# Side-chain swaps in a nanobody against ribonuclease VapC

Target, ribonuclease VapC from Arcanobacterium: MKYLLDTNVISALRRPEKNQSVFDWAKNIPPEDTYICSLTAAEIGRGIKAIAAKDELQARVLTQWFEGQVLPAFSGRILSFDLDAALIFRNFEVPAKAPIDDAYIAAIAQAHGLTVVSRNTKHFLPLGIDVVSP

Starting nanobody: QVQLVETGGGLVQPGGSLRLSCTASGFTFSSSDMTWYRQAPGKQRELVAVIGSDGDGTNYTDSVRGRFTISRDNTKNMVYLQMNSLKPEDTAVYYCNVLLGPSWGQGTQVTVSS

A model of the two together, with the target as the first chain:
């Protein structure tokens, strides 16, 4: 089984000592069976920019983690929102039933036969896609 | 570009100890979380331990907690796994890796047998 990780799961894996449920979920999952989408990469980058306004040193640490670890680790496993995903996305009732950003992620996952891994499964369940909580 | 070289494996009796070493290159080691995985014959590779880039945060799978200790030396780009109280169930090829990284070294064989 192959997985699409949302932003919260990737962020929690930066501090596995503080996120036992994510560690326990991940320990039997081969890294090569995990994916992210380009929207998650954008969300992480925007989050780091927001942190830089408050704490430039922490933003530098997170940038080094993101660019030095996350992006290289997922090279070849970062999925785009393409036409196949768009034709799935058009059928989702958003924003009425779920956040629109989560619907983009859900459409990518379904187009690739992936299960979404999220700490906020309630955002995905109304979309009728495969989702698990770590 | 990522290169991971594991050493220190061997044959040891139950109750024995081994210390594994991993030399890492081709990435920013001091900014990367590091892991040890193992793969027993006929099984999928499993995460054994993780250590944060600064060395303070560690976590372990339940079967090794209290027996194994992960550590790192950022000045030498090395990760270690001290394995104590070894059991036959610990027999596997051990791999170090960057957390979430898809690149693997050759691994080092650990065999625990009487």
């Amino acid at each position: 089984m192959k997985y699409l990780l949302d932003t919260n799961v990737i962020s929690a894996l930066r501090r596995p000592e503080k996120n036992q449920s994510v560690f326990d979920w991940a320990k039997n999952i081969p890294p090569e069976d995990t994916y992210i989408c380009s929207l998650t990469a954008a969300e992480i980058g925007r989050g780091i920019k927001a942190i830089a306004a408050k704490d430039e040193l922490q933003a530098r640490v997170l940038t080094q983690w993101f660019e030095g670890q996350v992006l290289p680790a997922f090279s070849g496993r970062i999925l785009s929102f393409d036409l196949d995903a768009a034709l799935i996305f058009r059928n989702f009732e958003v924003p009425a039933k779920a956040p629109i950003d989560d619907a983009y992620i859900a459409a990518i996952a379904q187009a690739h036969g992936l299960t979404v891994v999220s700490r906020n499964t309630k955002h995905f369940l109304p979309l009728g896609i495969d989702v698990v909580s770590p | 570009q990522v290169q991971l070289v594991e050493t220190g494996g061997g044959l040891v009796q139950p109750g024995g100890s081994l210390r594994l070493s991993c030399t890492a290159s081709g990435f920013t080691f001091s900014s990367s979380d590091m892991t040890w995985y193992r793969q027993a014959p006929g099984k999928q590779r499993e995460l054994v331990a993780v250590i944060g880039s600064d060395g303070d945060g560690t976590n372990y799978t339940d079967s090794v907690r209290g027996r194994f200790t992960i550590s790192r030396d950022n000045t030498k780009n090395m990760v270690y796994l001290q394995m104590n109280s070894l059991k036959p169930e610990d027999t596997a090829v051990y791999y170090c890796n960057v957390l979430l990284g898809p690149s693997w070294g050759q691994g080092t064989q650990v065999t625990v047998s009487s």

The site spans the target's Ile10 to Glu32 and Val61 to Arg77, mostly in helices. The nanobody meets it with all three CDR loops and framework residues Tyr37, Leu47 and Trp104. Numbering is sequential along each chain, with no antibody scheme. All structures are models, and binding effects are predicted from their interfaces, not measured.

## 1. Positions 59 and 99

Tyrosines in place of the nanobody's Asn59 (CDR2) and Leu99 (CDR3) are predicted to be harmless, but no better than the start. Tyr59 trades a hydrogen bond to target Gln20 for one to Asp24, while Tyr99 settles against target Leu13 and Phe23. Losses elsewhere, at Phe23 and Pro16, may offset this. Neither swap is kept.

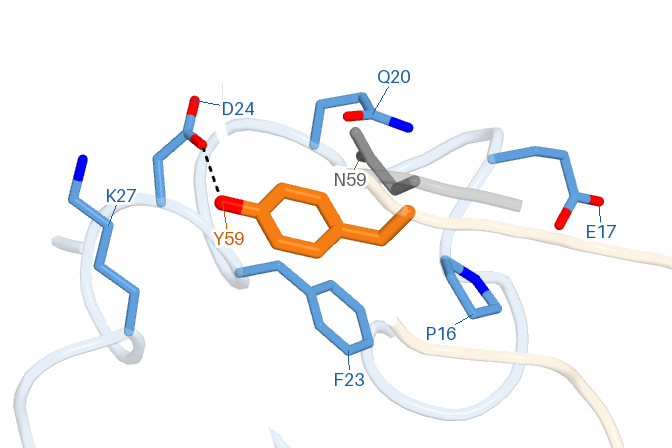
Tyrosine in place of Asn59 near target Gln20, Phe23 and Asp24, with the old side chain gray, the new one orange and target residues blue. Dashes in these pictures mark polar contacts in a single prediction; some don't hold up in repeat predictions, and the text doesn't count them.

## 2. Position 59

With serine in place of Asn59, the design scores far below the start and is dropped. No reliable binding pose emerges. Asparagine hydrogen-bonds to target Gln20 and rests on Phe23, and serine may be too short to reach them.

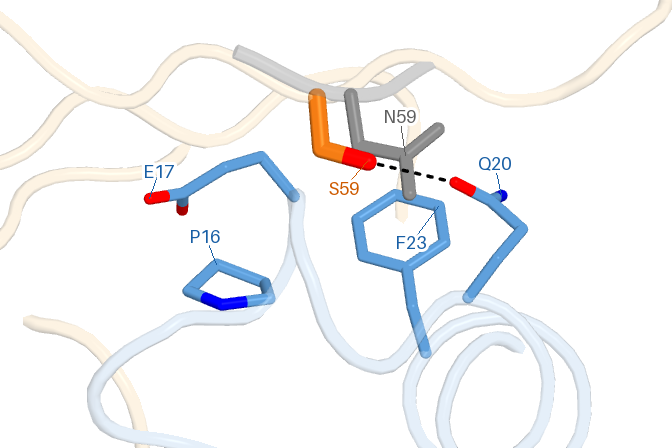
Serine in place of Asn59, with target Gln20 and Phe23.

## 3. Positions 52 and 100

Leucine in place of Gly52 and phenylalanine in place of Leu100 give what is expected to be a stronger binder. In CDR2, Leu52 covers target Arg15 and Pro16, where glycine made no lasting contact. In CDR3, Phe100 retains the contacts with target Leu13 and Phe74 and the backbone hydrogen bond to Arg77, and also reaches Ile10. Either may help by burying nonpolar surface. This becomes the best design so far.

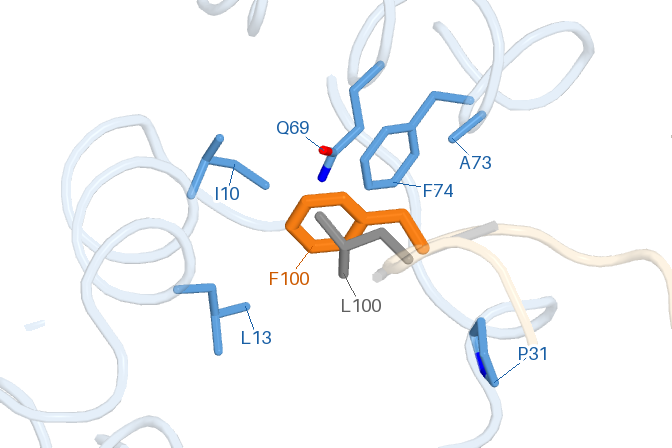
Phenylalanine in place of Leu100, with target Ile10, Leu13 and Phe74.

## 4. Positions 32 and 59

Aspartates in place of Ser32 (CDR1) and Asn59 are predicted to be very harmful and are discarded. The complex cannot be modelled with confidence. Ser32 only grazed the target, whereas Asn59 hydrogen-bonded to its Gln20 and Pro16 backbone. Aspartate cannot donate such bonds and brings a charge near target Glu17, though Asp32 may share the blame.

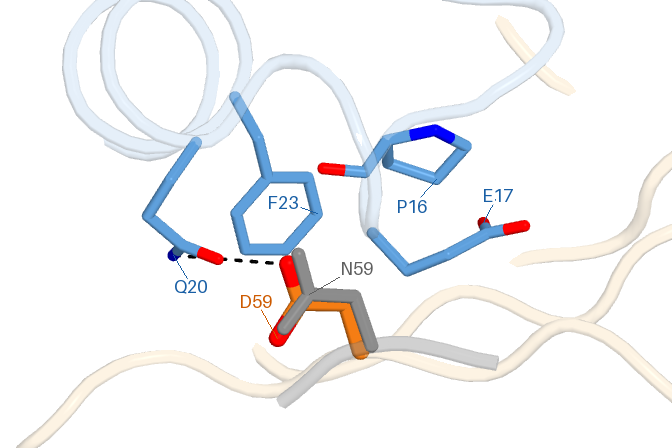
Aspartate in place of Asn59, with target Pro16, Glu17 and Gln20.

## 5. Positions 59, 99 and 100

This design has aspartate in place of Asn59, isoleucine in place of Leu99 and asparagine in place of Phe100. It scores far below the best design so far and is rejected. Again there is no dependable pose. Besides repeating Asp59, it removes the ring that lay against target Ile10, Leu13 and Phe74, a nonpolar patch that probably suits a small amide poorly.

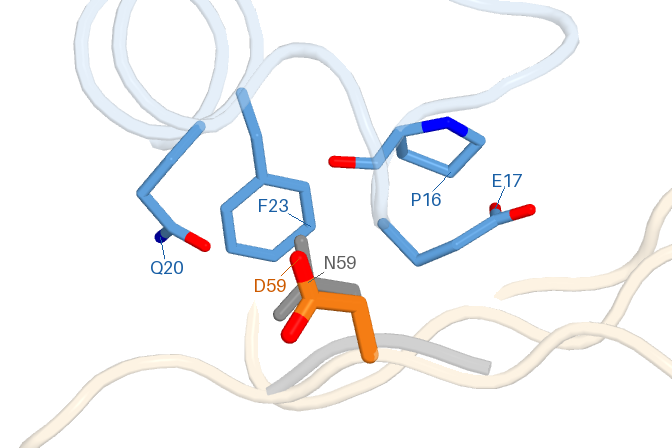
Aspartate in place of Asn59, laid onto the earlier design's pose beside target Pro16, Glu17, Gln20 and Phe23.

## 6. Position 52

Phenylalanine in place of Leu52 is expected to make a weaker binder, so leucine stays. The ring touches target Leu13, Arg14 and Pro16 but leaves Arg15. Nanobody Asp54 gains a salt bridge to Arg14, yet Val50 loses its contact with Pro16 and Asn59 its bond to that residue's backbone. The bulkier side chain may displace CDR2.

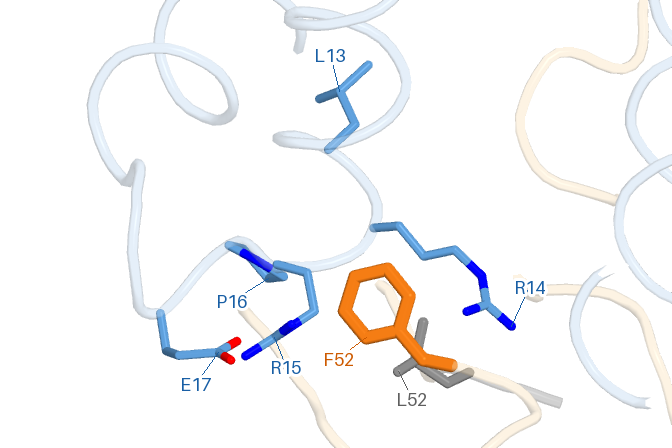
Phenylalanine in place of Leu52, with target Leu13 through Glu17.

## 7. Position 99

Arginine in place of Leu99 is predicted to be helpful and is carried forward. Leucine only brushed target Leu13, Gln69 and Ala73. Arginine lies against Leu13 and Pro16 and hydrogen-bonds to the Leu13 backbone, while neighboring Phe100 picks up Gln69. A long stem ending in hydrogen-bond donors seems to suit this mix of nonpolar surface and exposed backbone.

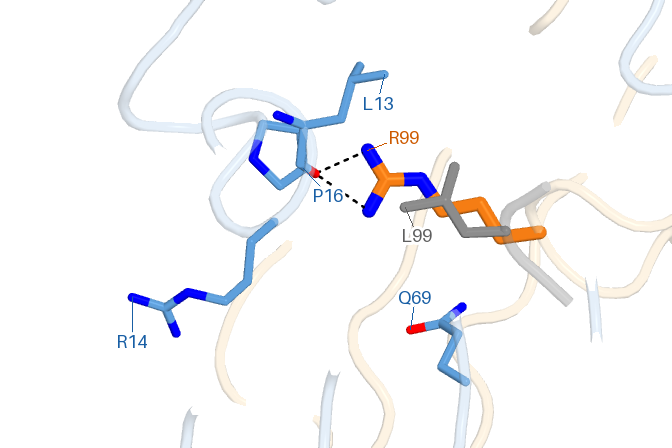
Arginine in place of Leu99, with target Leu13, Arg14, Pro16 and Gln69.

## 8. Positions 97 and 100

With tyrosine in place of Asn97 and tryptophan in place of Phe100, the design is expected to be a much weaker binder and is set aside. Tyr97 rests on target Pro31, which asparagine only skimmed. Trp100 preserves phenylalanine's contacts except Gln69, and nanobody Pro102 leaves target Glu32. Crowding is possible, but these modest changes do not explain so large a drop.

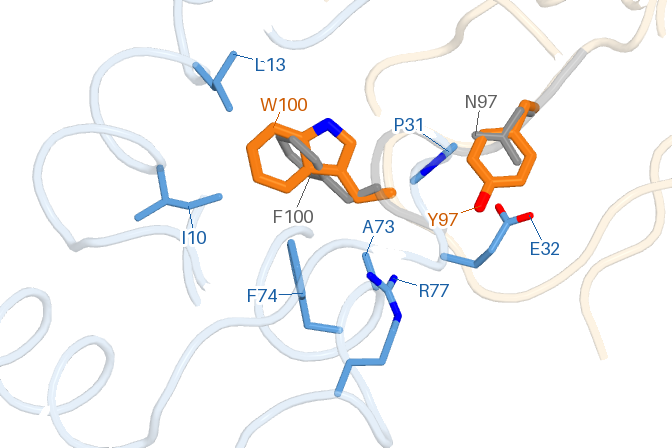
Tryptophan in place of Phe100 and tyrosine in place of Asn97, with target Ile10, Leu13, Pro31 and Phe74.

## 9. Positions 32, 55 and 56

Asparagine in place of Ser32, threonine in place of Gly55 and glycine in place of Asp56 together score above the best design so far, and all are kept. Asn32 merely grazes target Gly68 and Gln69, Thr55 grazes Arg15, and position 56 stays clear. Nanobody Ser31 gains a hydrogen bond to target Gln64, while Arg99 loses Pro16 and Phe100 loses Gln69. The contacts offer no clear explanation, although loop shape may contribute.

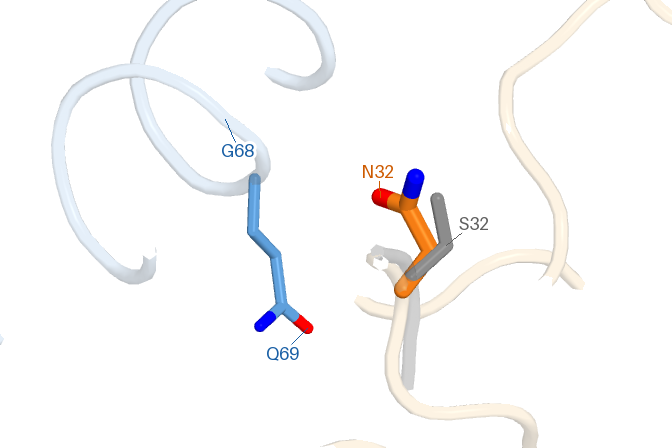
Asparagine in place of Ser32, with target Gly68 and Gln69.

## 10. Positions 50, 59 and 102

Methionine in place of Val50, glutamate in place of Asn59 and alanine in place of Pro102 score level with the best design so far and are not adopted. Met50 and Glu59 both lie against target Pro16 and Phe23, and Ala102 adds Arg77. This packing may compensate for losing Asn59's hydrogen bonds and the backbone bond between nanobody Leu47 and target Lys27. A negative charge at 59 can thus be tolerated, at least in this combination.

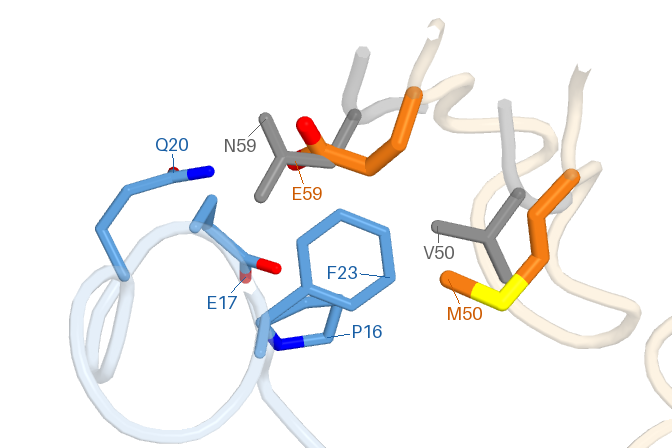
Glutamate in place of Asn59 and methionine in place of Val50, with target Pro16, Gln20 and Phe23.

## 11. Positions 33, 52 and 55

Glutamine in place of Asp33, glycine in place of Leu52 and proline in place of Thr55 are predicted to be neutral overall and are not retained. Gly52 gives up most contact with target Pro16, and Pro55 drifts from Arg15. Gln33 loses a backbone bond to target Gln69, but covers Pro16 and hydrogen-bonds to the Leu13 and Arg14 backbone, perhaps standing in for the leucine.

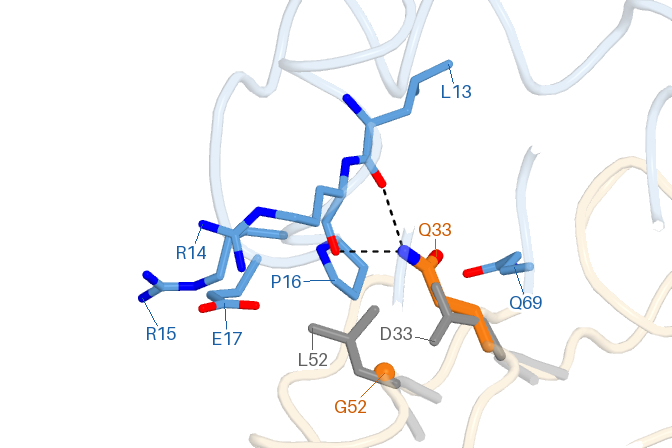
Glutamine in place of Asp33 and glycine in place of Leu52, with target Leu13, Arg14, Pro16 and Gln69.

## 12. Position 57

Alanine in place of Gly57 is predicted to be harmless, with no benefit, and glycine remains. The added methyl only just reaches target Glu17, suggesting that this CDR2 position lies at the rim.

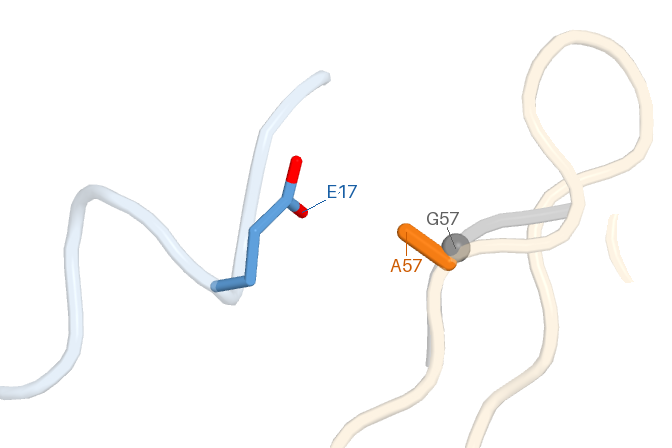
Alanine in place of Gly57, with target Glu17.

## 13. Positions 31, 52 and 101

With isoleucine in place of Ser31, valine in place of Leu52 and serine in place of Gly101, the design scores about the same and is passed over. Ile31 exchanges a hydrogen bond to target Gln64 for packing against Gln64 and Gly68. Val52 still covers Pro16, so a smaller aliphatic residue may suffice. Ser101, like glycine, hardly engages the target.

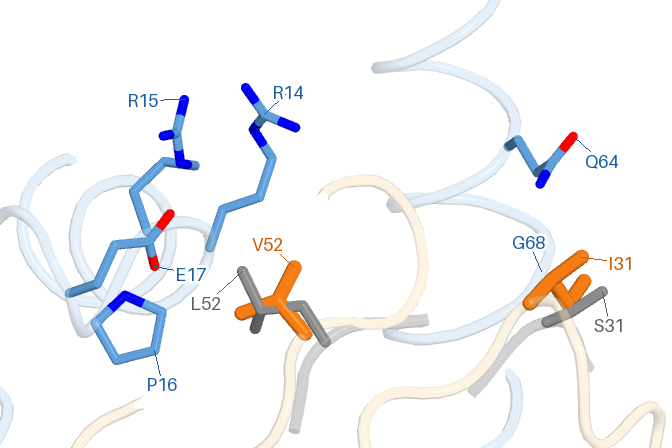
Isoleucine in place of Ser31 and valine in place of Leu52, with target Pro16, Gln64 and Gly68.

## 14. Position 101

Threonine in place of Gly101 is expected to bind neither more strongly nor more weakly, and is left out. It rests on target Ala73, where glycine skimmed Pro31, Ala73 and Arg77, probably too small a gain to matter.

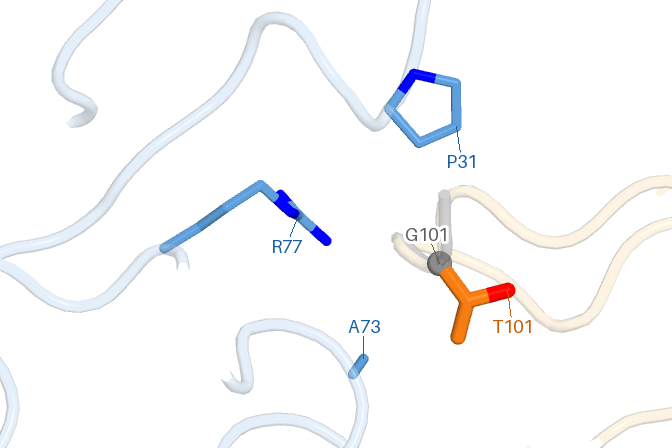
Threonine in place of Gly101, with target Pro31, Ala73 and Arg77.

## 15. Position 31

Isoleucine in place of Ser31, now alone, scores on a par with the best design so far, and serine stays. Packing against target Gln64 and Gly68, with a backbone hydrogen bond to Gln69, appears to balance the lost bond to Gln64.

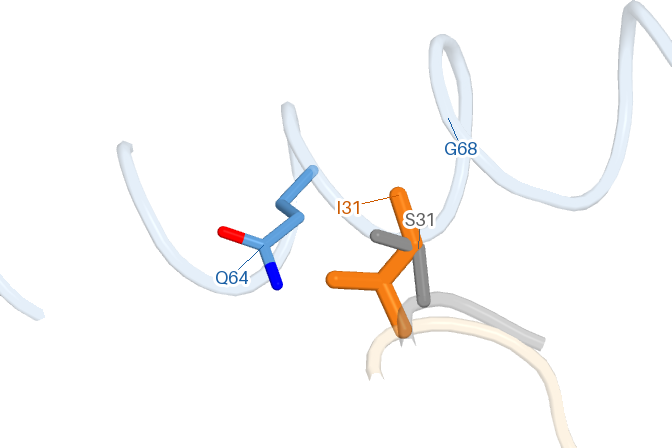
Isoleucine in place of Ser31, with target Gln64 and Gly68.

## 16. Positions 99, 100 and 102

Threonine in place of Arg99, tyrosine in place of Phe100 and lysine in place of Pro102 are predicted to be very harmful and are discarded. No trustworthy pose is found. Threonine may fall short of the target's Leu13 backbone, tyrosine brings a hydroxyl to a nonpolar patch, and lysine frees a backbone that proline constrained beside target Glu32. Their separate effects are unknown.

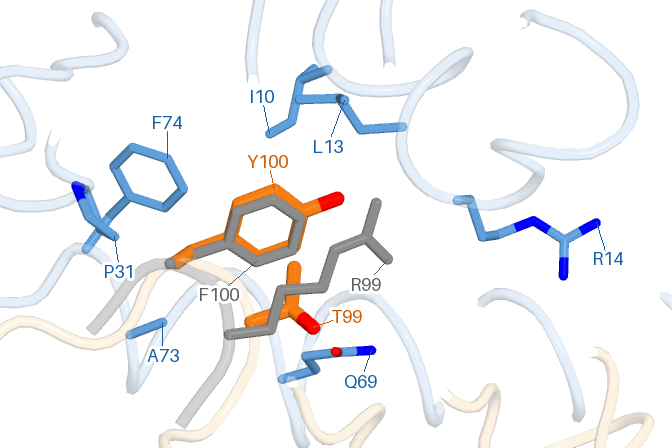
Tyrosine in place of Phe100 and threonine in place of Arg99, with target Ile10, Leu13 and Phe74.

## The resulting nanobody

Design 9 is the best overall, carrying Asn32, Leu52, Thr55, Gly56, Arg99 and Phe100. It is expected to be a much stronger binder than the start, and its interface is modelled with confidence.

Final sequence: QVQLVETGGGLVQPGGSLRLSCTASGFTFSSNDMTWYRQAPGKQRELVAVILSDTGGTNYTDSVRGRFTISRDNTKNMVYLQMNSLKPEDTAVYYCNVRFGPSWGQGTQVTVSS

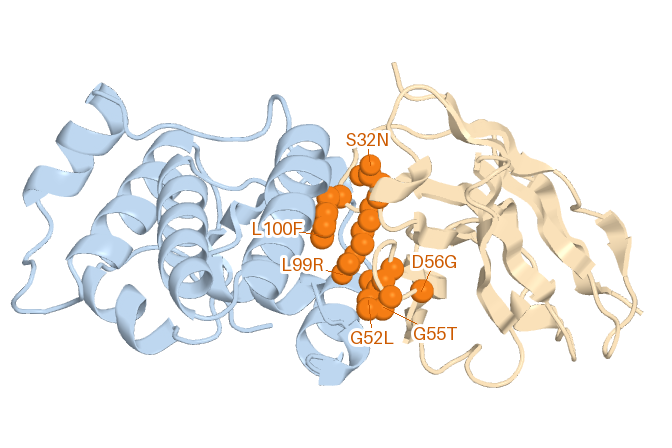
The whole final complex, with the target pale blue, the nanobody pale orange and side chains that differ from the start as orange spheres.

## What the target wants

The predictions favor a CDR3 with phenylalanine at 100, against target Ile10, Leu13 and Phe74, and arginine at 99, bonding to the Leu13 backbone. In CDR2 they favor a moderate aliphatic residue at 52 over target Pro16, and asparagine at 59 bonding to Gln20 and the Pro16 backbone. The longer tyrosine and glutamate are tolerated at 59 alongside other swaps.

Supporting contacts join nanobody Asp54 to target Arg15 by a salt bridge, Asp33 to Gln69, Leu47 to Lys27, Tyr37 and Trp104 to Pro31, and Pro102 and Trp104 to Glu32. Positions 31, 57 and 101 accept the swaps tried without predicted gain.

The predictions argue against serine at 59 and phenylalanine at 52. They also discourage aspartate at 59 and asparagine, tyrosine or tryptophan at 100, though these appear only in combination with other swaps.